# Side-chain swaps in an antibody Fv against a *Chitinophaga* lipocalin-like protein

The target is a lipocalin-like domain-containing protein from *Chitinophaga*.

Target sequence: MKQLVVRTFVTCILLAVTKFSYGFNSADTAFKRLITKEWKLSSYEEKGKKFPPAPQHKEDKMIFYQNNEVKSTDGGKVEYGIWKYDADKKTLTVIDNDSLEETVLKVVKLDEAGCILEYQDPQGGILKMYMLPGKVSSLENK

Starting Fv, numbered sequentially along each chain: VH: QVQLVQSGAEVKKPGSSVKVSCKASGGTSTDGRDSWVRQAPGQGLEWMGGIDPSDGTTNYAQKFQGRVTITADESTSTAYMELSSLRSEDTAVYYCARRDTKSVFGFFWGQGTLVTVSS VL: DIQMTQSPSSLSASVGDRVTITCRASQSYSKYVNWYQQKPGKAPKLLIYASDLLHSGVPSRFSGSGSGTDFTLTISSLQPEDFATYYCQQDKGGKWTFGQGTKVEIK

Predicted complex (target, then binder):
């Protein structure tokens, strides 16, 4: 598995009846507070086996901002997008600014110590990405 | 902060061409797509086409395919839209717009250029 | 080709009213819509990006929602400065499609 989640296109599934509630709730606030930091890729898991990042991906990271922007480093290439969270579905959606492609990730775990995101590969595989908080730095501003 | 400044109003005869310029200042033009939108008097917004200045890739609305040419000059941070075979129904305000790929805050519009086509 | 149909074409409302504008896409190629405000003689201004994200500096009385082919812009408490024409728009691979616009008039 060599492809990163932000480069994979997933066909959007539209529900016939959806709840149009965008009312603010404490789950959205808690998620936003926790996710808005730098997350460094530590390992990924496929078919129950964990793998370290390939050498070219050792410096991969994502930085989520409070204004719903996200900056991603993928194999040394910097990409920019926006993020959205659906608390009912526990999904984090990333939309690439350039391609406008959507990547939907299941949030398996998010706390102060770590972030685990799950991507459903279009070919049927499930990829988990294990991320750790990056070093705190003075570069938190945009 | 990026500002988009367009060339001045023009009066054209039917059958001629017009070329409108859009110059960016206060930022870089290489990180975003330039789009052109027009608005006829009392009408809505109509997308004409766009260009990615990093690789020169263009796309055009079907309605304008064959009549519109969009180009960019990275050295001057200027985009151009040329519309040929002008007709009276091409009378409109022509806008350039730029979306920076690095930030959703980097979405800017020019002031508009009135092009009047009359005999 | 994607077509965007807004409803209503125009409306008249009082200060303080809740205003709702809808936008329907002819196809579900993109699940996101942008909303623009345009005042007479001015270029359009982005209000909402990706259906529900407020652009910088946009008052919180503006909100967006929607999925599939049906999208909504809501102004929770209409202000005098909100009289304008509003447009929905989709961006698919750099190709833009605008709705026909909704003119909001203040009594």
């Amino acid at each position: 598995m060599k492809q990163l989640v932000v480069r994979t296109f997933v066909t959007c599934i539209l529900l016939a009846v959806t709840k149009f509630s965008y009312g603010f709730n404490s789950a959205d606030t808690a998620f936003k507070r926790l996710i808005t930091k730098e997350w460094k890729l530590s390992s990924y898991e496929e078919k129950g086996k964990k793998f370290p990042p390939a050498p070219q991906h050792k410096e991969d990271k994502m930085i989520f901002y409070q204004n719903n922007e996200v900056k991603s480093t993928d194999g040394g290439k910097v990409e920019y997008g926006i993020w959205k969270y659906d608390a009912d579905k526990k999904t984090l959606t990333v939309i690439d600014n350039d391609s406008l492609e959507e990547t939907v990730l299941k949030v398996v775990k998010l706390d102060e110590a770590g972030c685990i995101l799950e991507y459903q590969d279009p070919q049927g595989g499930i990829l988990k990405m294990y991320m750790l908080p990056g070093k705190v730095s003075s570069l938190e501003n945009k | 902060q990026v500002q988009l400044v367009q060339s001045g109003a023009e009066v054209k005869k039917p059958g001629s061409s017009v070329k409108v310029s859009c110059k960016a200042s206060g930022g870089t033009s290489t990180d975003g797509r330039d789009s052109w939108v027009r608005q006829a008097p009392g009408q809505g917004l109509e997308w004409m086409g766009g260009i990615d200045p990093s690789d020169g890739t263009t796309n055009y609305a079907q309605k304008f395919q064959g009549r519109v040419t969009i180009t960019a000059d990275e050295s001057t941070s200027t985009a151009y839209m040329e519309l040929s075979s002008l007709r009276s129904e091409d009378t409109a305000v022509y806008y350039c717009a730029r979306r920076d790929t690095k930030s959703v805050f980097g979405f800017f519009w020019g002031q508009g250029t009135l092009v009047t086509v009359s005999s | 080709d994607i077509q965007m149909t807004q409803s209503p074409s125009s409306l008249s409302a009082s200060v303080g009213d809740r205003v709702t504008i809808t936008c329907r896409a002819s196809q579900s190629y993109s699940k996101y819509v942008n909303w623009y405000q345009q005042k007479p003689g001015k270029a359009p201004k982005l209000l909402i990006y990706a259906s529900d994200l407020l652009h910088s500096g946009v008052p919180s009385r503006f909100s967006g929602s929607g999925s599939g082919t049906d999208f909504t812009l809501t102004i929770s408490s209409l202000q005098p400065e909100d009289f304008a024409t509003y447009y929905c728009q989709q961006d698919k691979g750099g190709k833009w499609t605008f709705g026909q616009g909704t003119k909001v008039e203040i009594k």

All structures and effects here are computed predictions, and real binding may differ.

## 1. Heavy Ser103→Lys / heavy Phe105→Ile / light Tyr49→Asp

This mutant is a large predicted loss, so the starting design remains the parent. There, heavy Ser103 hydrogen-bonds to target Glu69, heavy Phe105 rests against target Asn67 and Glu69, and light Tyr49 covers target Ile82. The mutant cannot be placed reliably. A carboxylate beside hydrophobic Ile82 is plausibly unfavorable, but no swap can be singled out.

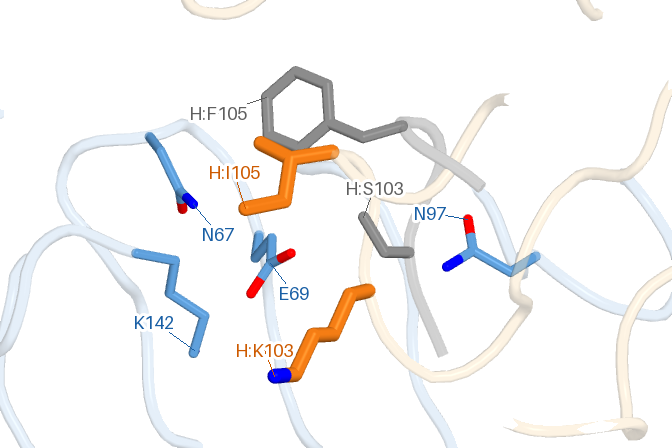
Heavy Phe105→Ile / Ser103→Lys, with old side chains gray, new ones orange, and target Asn67, Glu69 and Asn97 blue. These views use one predicted model apiece and draw its polar contacts as dashes; only those that persist from model to model count as bonds in the text.

## 2. Light Gly94→Leu

Predicted binding is improved, and the mutant becomes the parent. Neither residue at this CDR-L3 position holds a lasting target contact, and light Asp91 loses touch with target Leu100, so the contacts do not explain the gain.

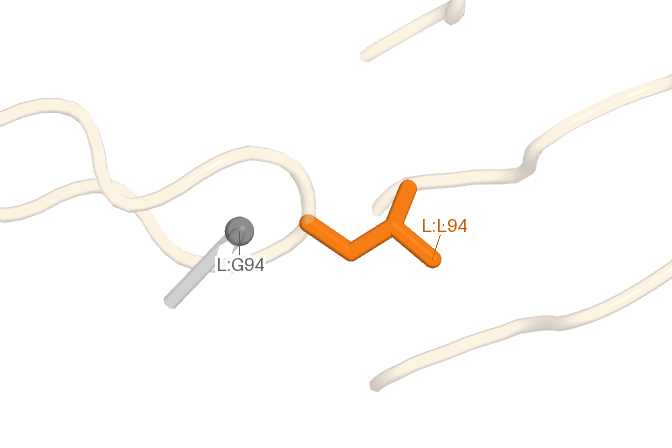
Light Gly94→Leu, with no target residue close enough to draw.

## 3. Heavy Val104→Trp / light Ala50→Val

The pair ranks higher and is carried forward. Heavy Val104 lies against target Ile82 and hydrogen-bonds through its backbone to target Glu69. Tryptophan keeps Ile82 and bonds to target Asn97 instead; an indole, broad and carrying a donor, may suit this partly polar patch. Light Val50 preserves alanine's backbone bond to target Lys84.

Nearby, heavy Lys102 gains a backbone bond to target Asn97, heavy Arg33 releases target Asp98, and light Tyr32 fits less closely against target Lys84 and Glu102. Either swap could be responsible for the gain.

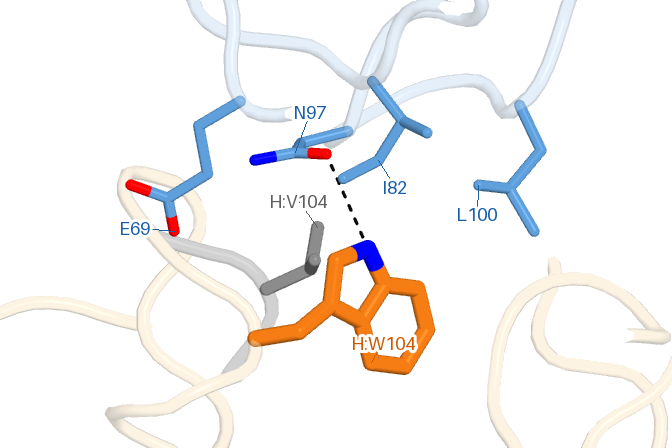
Heavy Val104→Trp among target Glu69, Ile82, Asn97 and Leu100.

## 4. Light Lys31→Ser / light Tyr32→Lys

Predicted binding is essentially unchanged, and the parent stays. Serine gives up light Lys31's salt bridge to target Glu102 and its contacts with target Thr18. The new light Lys32 takes over the bridge, keeps tyrosine's contact with target Ile95 and reaches target Leu100. Moving the charge along by one residue seems to compensate.

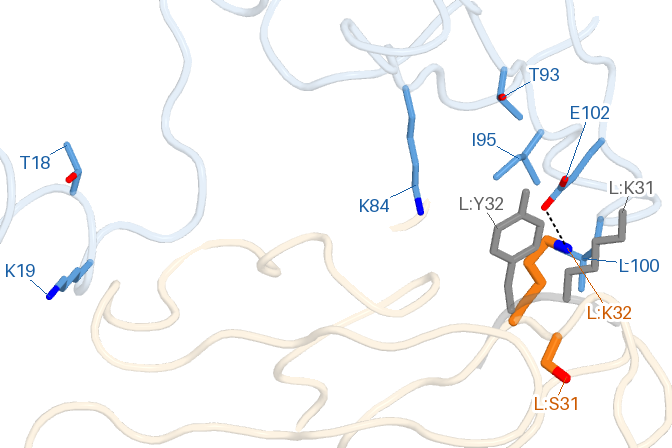
Light Lys31→Ser / Tyr32→Lys with target Thr18, Ile95, Leu100 and Glu102.

## 5. Heavy Thr101→Ile / heavy Trp104→Val / light Tyr32→Arg

Predicted affinity decreases sharply, and the swaps are dropped. The Fv shifts on the target. Heavy Ile101 retains threonine's contacts, but target Asn97 loses its hydrogen bonds with heavy Trp104, Arg99 and Lys102. Light Arg32 leaves target Ile95 and Glu102 for Leu100. With both chains disturbed, the cost could come from either.

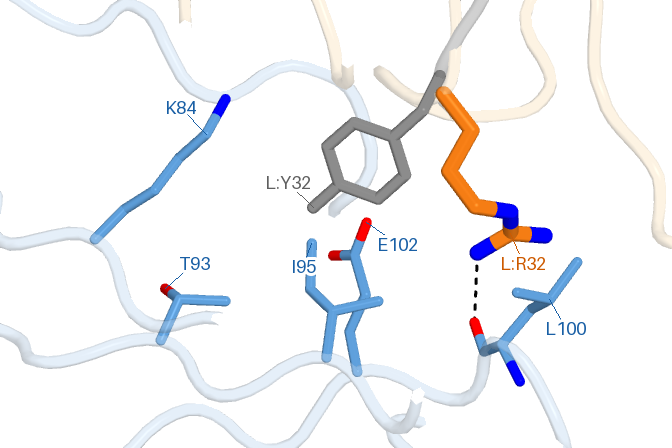
Light Tyr32→Arg beside target Ile95, Leu100 and Glu102.

## 6. Heavy Phe105→Tyr

The predicted effect is neutral, so phenylalanine stays. Its ring leans on target Asn67 and Glu69, which tyrosine only grazes. Close contact here appears to matter little.

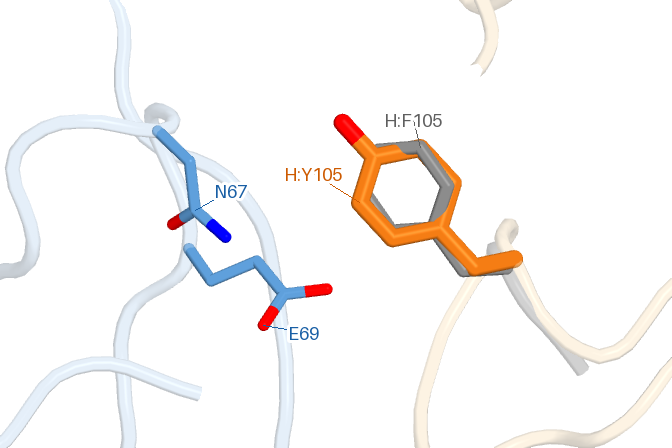
Heavy Phe105→Tyr beside target Asn67 and Glu69.

## 7. Heavy Lys102→Gly / light Lys31→Gln / light Tyr32→Arg

This combination ranks far lower and is discarded. In the parent, heavy Lys102 lies along target Tyr80, light Lys31 pairs with target Glu102, and light Tyr32 engages target Ile95 and Glu102. No dependable binding mode emerges for the mutant. Glycine may loosen CDR-H3 while glutamine removes a complementary charge, but their shares are unknown, as is arginine's.

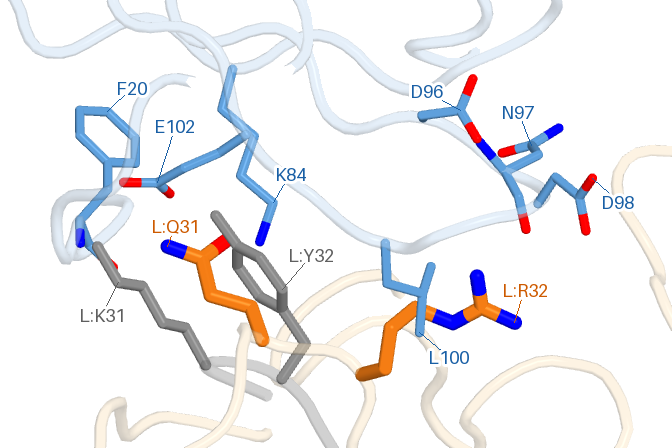
Light Lys31→Gln / Tyr32→Arg, laid onto the parent's pose, with target Lys84, Leu100 and Glu102.

## 8. Heavy Asp52→Lys / heavy Thr101→Ile / light Gly93→Pro

The result is a predicted gain, and all three swaps enter the parent. Heavy position 52 has no persistent target contact before or after. Heavy Ile101, like threonine, touches target Asp98 and bonds to target Asn97 through its own backbone, which needs no hydroxyl. Light Gly93 merely brushes target Asp98, whereas proline sits against target Ser99 and may stiffen CDR-L3.

Heavy Arg99 adds a bond to the backbone of target Asp98 and heavy Trp104 reaches target Leu100, although heavy Lys102 loses its bond to target Asn97. The credit belongs to the set.

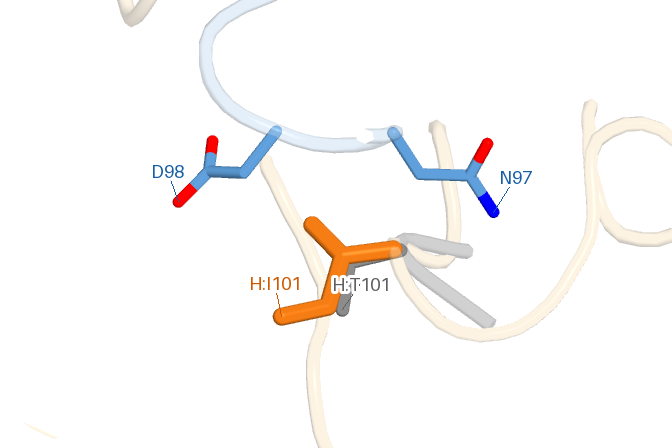
Heavy Thr101→Ile with target Asn97 and Asp98.

## 9. Heavy Phe105→Tyr / light Tyr32→Arg

Predicted binding is reduced, leaving the parent in place. Heavy Tyr105 settles against target Asn67; since this swap is neutral alone in mutant 6, arginine is the likelier cause. Light Arg32 forms a salt bridge with target Glu102, but light Lys31 loses its own, and the new heavy Arg99 and Trp104 contacts disappear. Unlike lysine in mutant 4, arginine also abandons target Ile95, suggesting that charge alone is insufficient here.

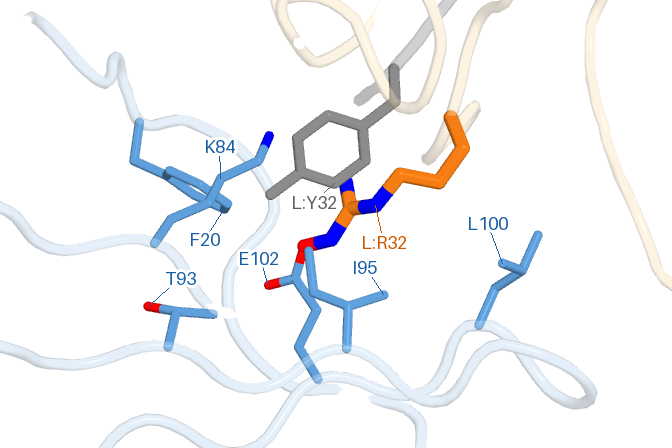
Light Tyr32→Arg near target Lys84, Ile95, Leu100 and Glu102.

## 10. Light Leu94→Thr

The mutant ranks about level with the parent, which keeps leucine. Neither side chain steadily engages the target. The earlier gain here may therefore owe more to replacing flexible glycine than to leucine's hydrophobicity.

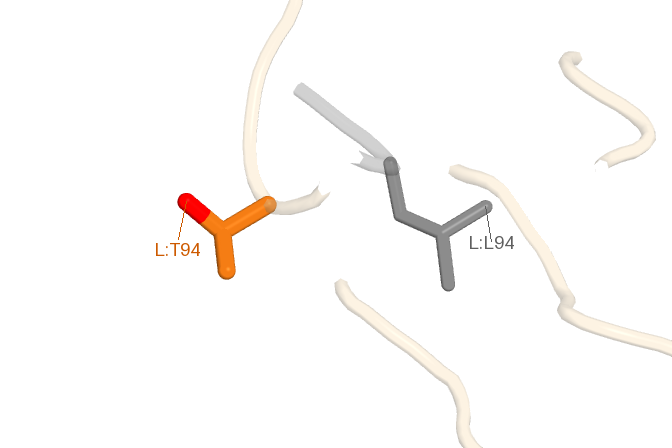
Light Leu94→Thr, with no target residue within drawing range.

## 11. Heavy Phe105→Tyr / light Lys92→Pro

Predicted affinity holds steady, and neither swap is adopted. Both rings at heavy 105 only skim target Asn67 and Glu69, while light 92 makes no stable contact as lysine or proline. Both positions look peripheral.

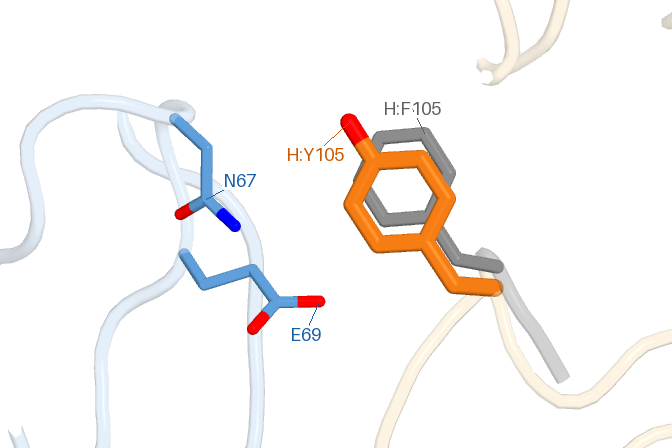
Heavy Phe105→Tyr with target Asn67 and Glu69.

## 12. Heavy Ser103→Asn / light Tyr32→Asn

The predicted effect is negative, and the parent stands. Heavy Asn103 fails to reproduce serine's hydrogen bond to target Glu69. Light Asn32 contacts target Leu100 and bonds to its backbone, but gives up target Ile95 and Glu102. Light Lys31 also trades its salt bridge for a backbone bond, and heavy Arg99 and Trp104 release target Asp98 and Leu100, respectively. The new contacts apparently cannot repay these losses.

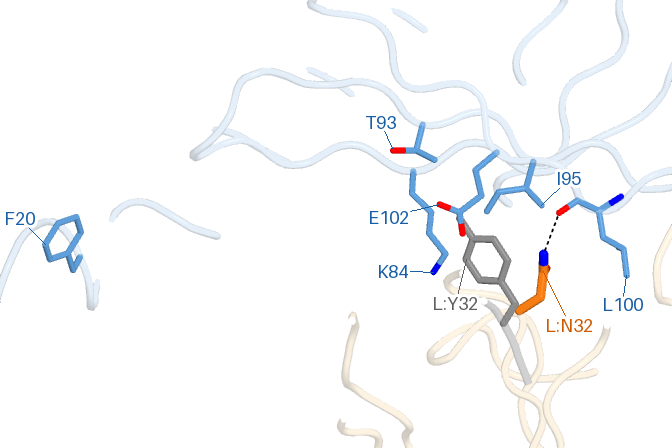
Light Tyr32→Asn with target Ile95, Leu100 and Glu102.

## 13. Heavy Ser103→Gly / light Asp52→Ser

A large predicted loss rules this pair out. Glycine lacks the hydroxyl that bonds to target Glu69, and light Ser52 offers target Lys84 a neutral hydrogen bond in place of a salt bridge. Heavy Arg99 and Trp104 again let go of target Asp98 and Leu100. Weakening both polar anchors probably explains the drop, though their contributions cannot be separated.

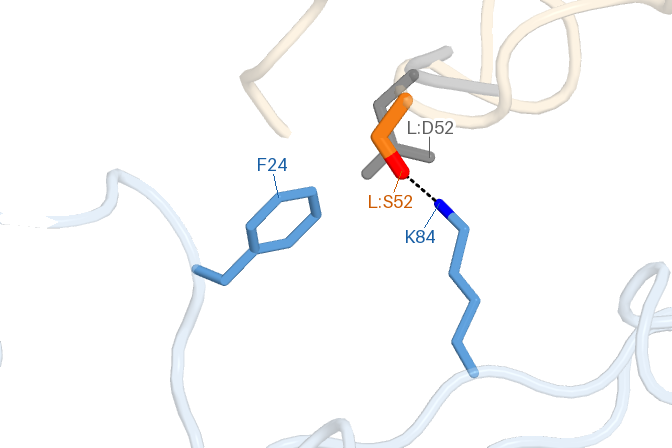
Light Asp52→Ser with target Phe24 and Lys84.

## 14. Light Tyr49→Phe

Predicted binding is about unchanged, so tyrosine remains. This framework residue lightly touches target Asn67 and Ile82, while phenylalanine sits more firmly on Ile82. The hydroxyl seems dispensable.

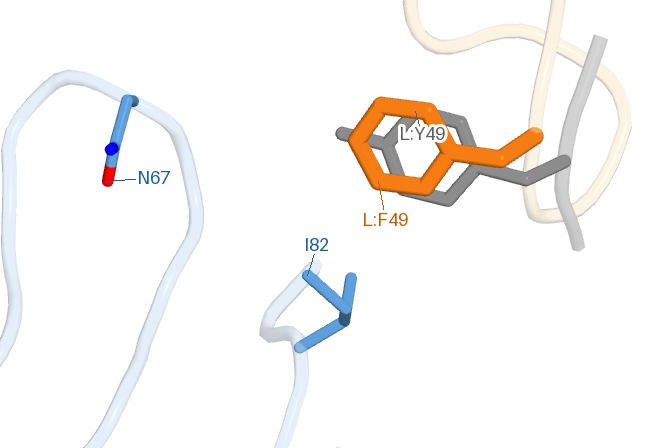
Light Tyr49→Phe near target Asn67 and Ile82.

## The final design and what the target favors

The best design is mutant 8, which ranks far higher than the start and has a confidently predicted interface. It carries heavy Asp52→Lys / Thr101→Ile / Val104→Trp and light Ala50→Val / Gly93→Pro / Gly94→Leu.

Final Fv: VH: QVQLVQSGAEVKKPGSSVKVSCKASGGTSTDGRDSWVRQAPGQGLEWMGGIKPSDGTTNYAQKFQGRVTITADESTSTAYMELSSLRSEDTAVYYCARRDIKSWFGFFWGQGTLVTVSS VL: DIQMTQSPSSLSASVGDRVTITCRASQSYSKYVNWYQQKPGKAPKLLIYVSDLLHSGVPSRFSGSGSGTDFTLTISSLQPEDFATYYCQQDKPLKWTFGQGTKVEIK

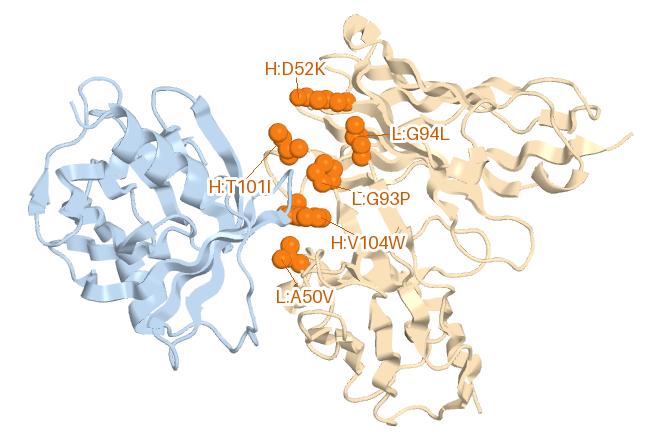
The final complex, with the target pale blue, the binder pale orange and side chains that differ from the start as orange spheres.

The predictions favor a CDR-H3 that grips the target's Asn97–Leu100 loop. Heavy Arg99 bonds to its backbone, heavy 101 supplies a main-chain bond, and heavy Trp104 combines hydrogen bonding with hydrophobic surface. Around them, heavy Arg33 pairs with target Asp98, heavy Lys102 lies on target Tyr80, and the small hydroxyl side chain of heavy Ser103 meets target Glu69.

On the light chain they favor complementary charges: an acid at 52 for target Lys84, and a CDR-L1 lysine for target Glu102. Hydrophobic light Val50 and Leu53 cover target Ile82, and light 32 fares best when it reaches target Ile95, as tyrosine does. In CDR-L3, leucine or threonine is preferred to glycine at 94, and proline at 93 belongs to a favorable set.

The predictions argue against arginine or asparagine at light 32, replacing heavy Ser103, and neutralizing light Asp52, although each warning comes from combined swaps. Exchanging phenylalanine and tyrosine at heavy 105 or light 49 is expected to change little.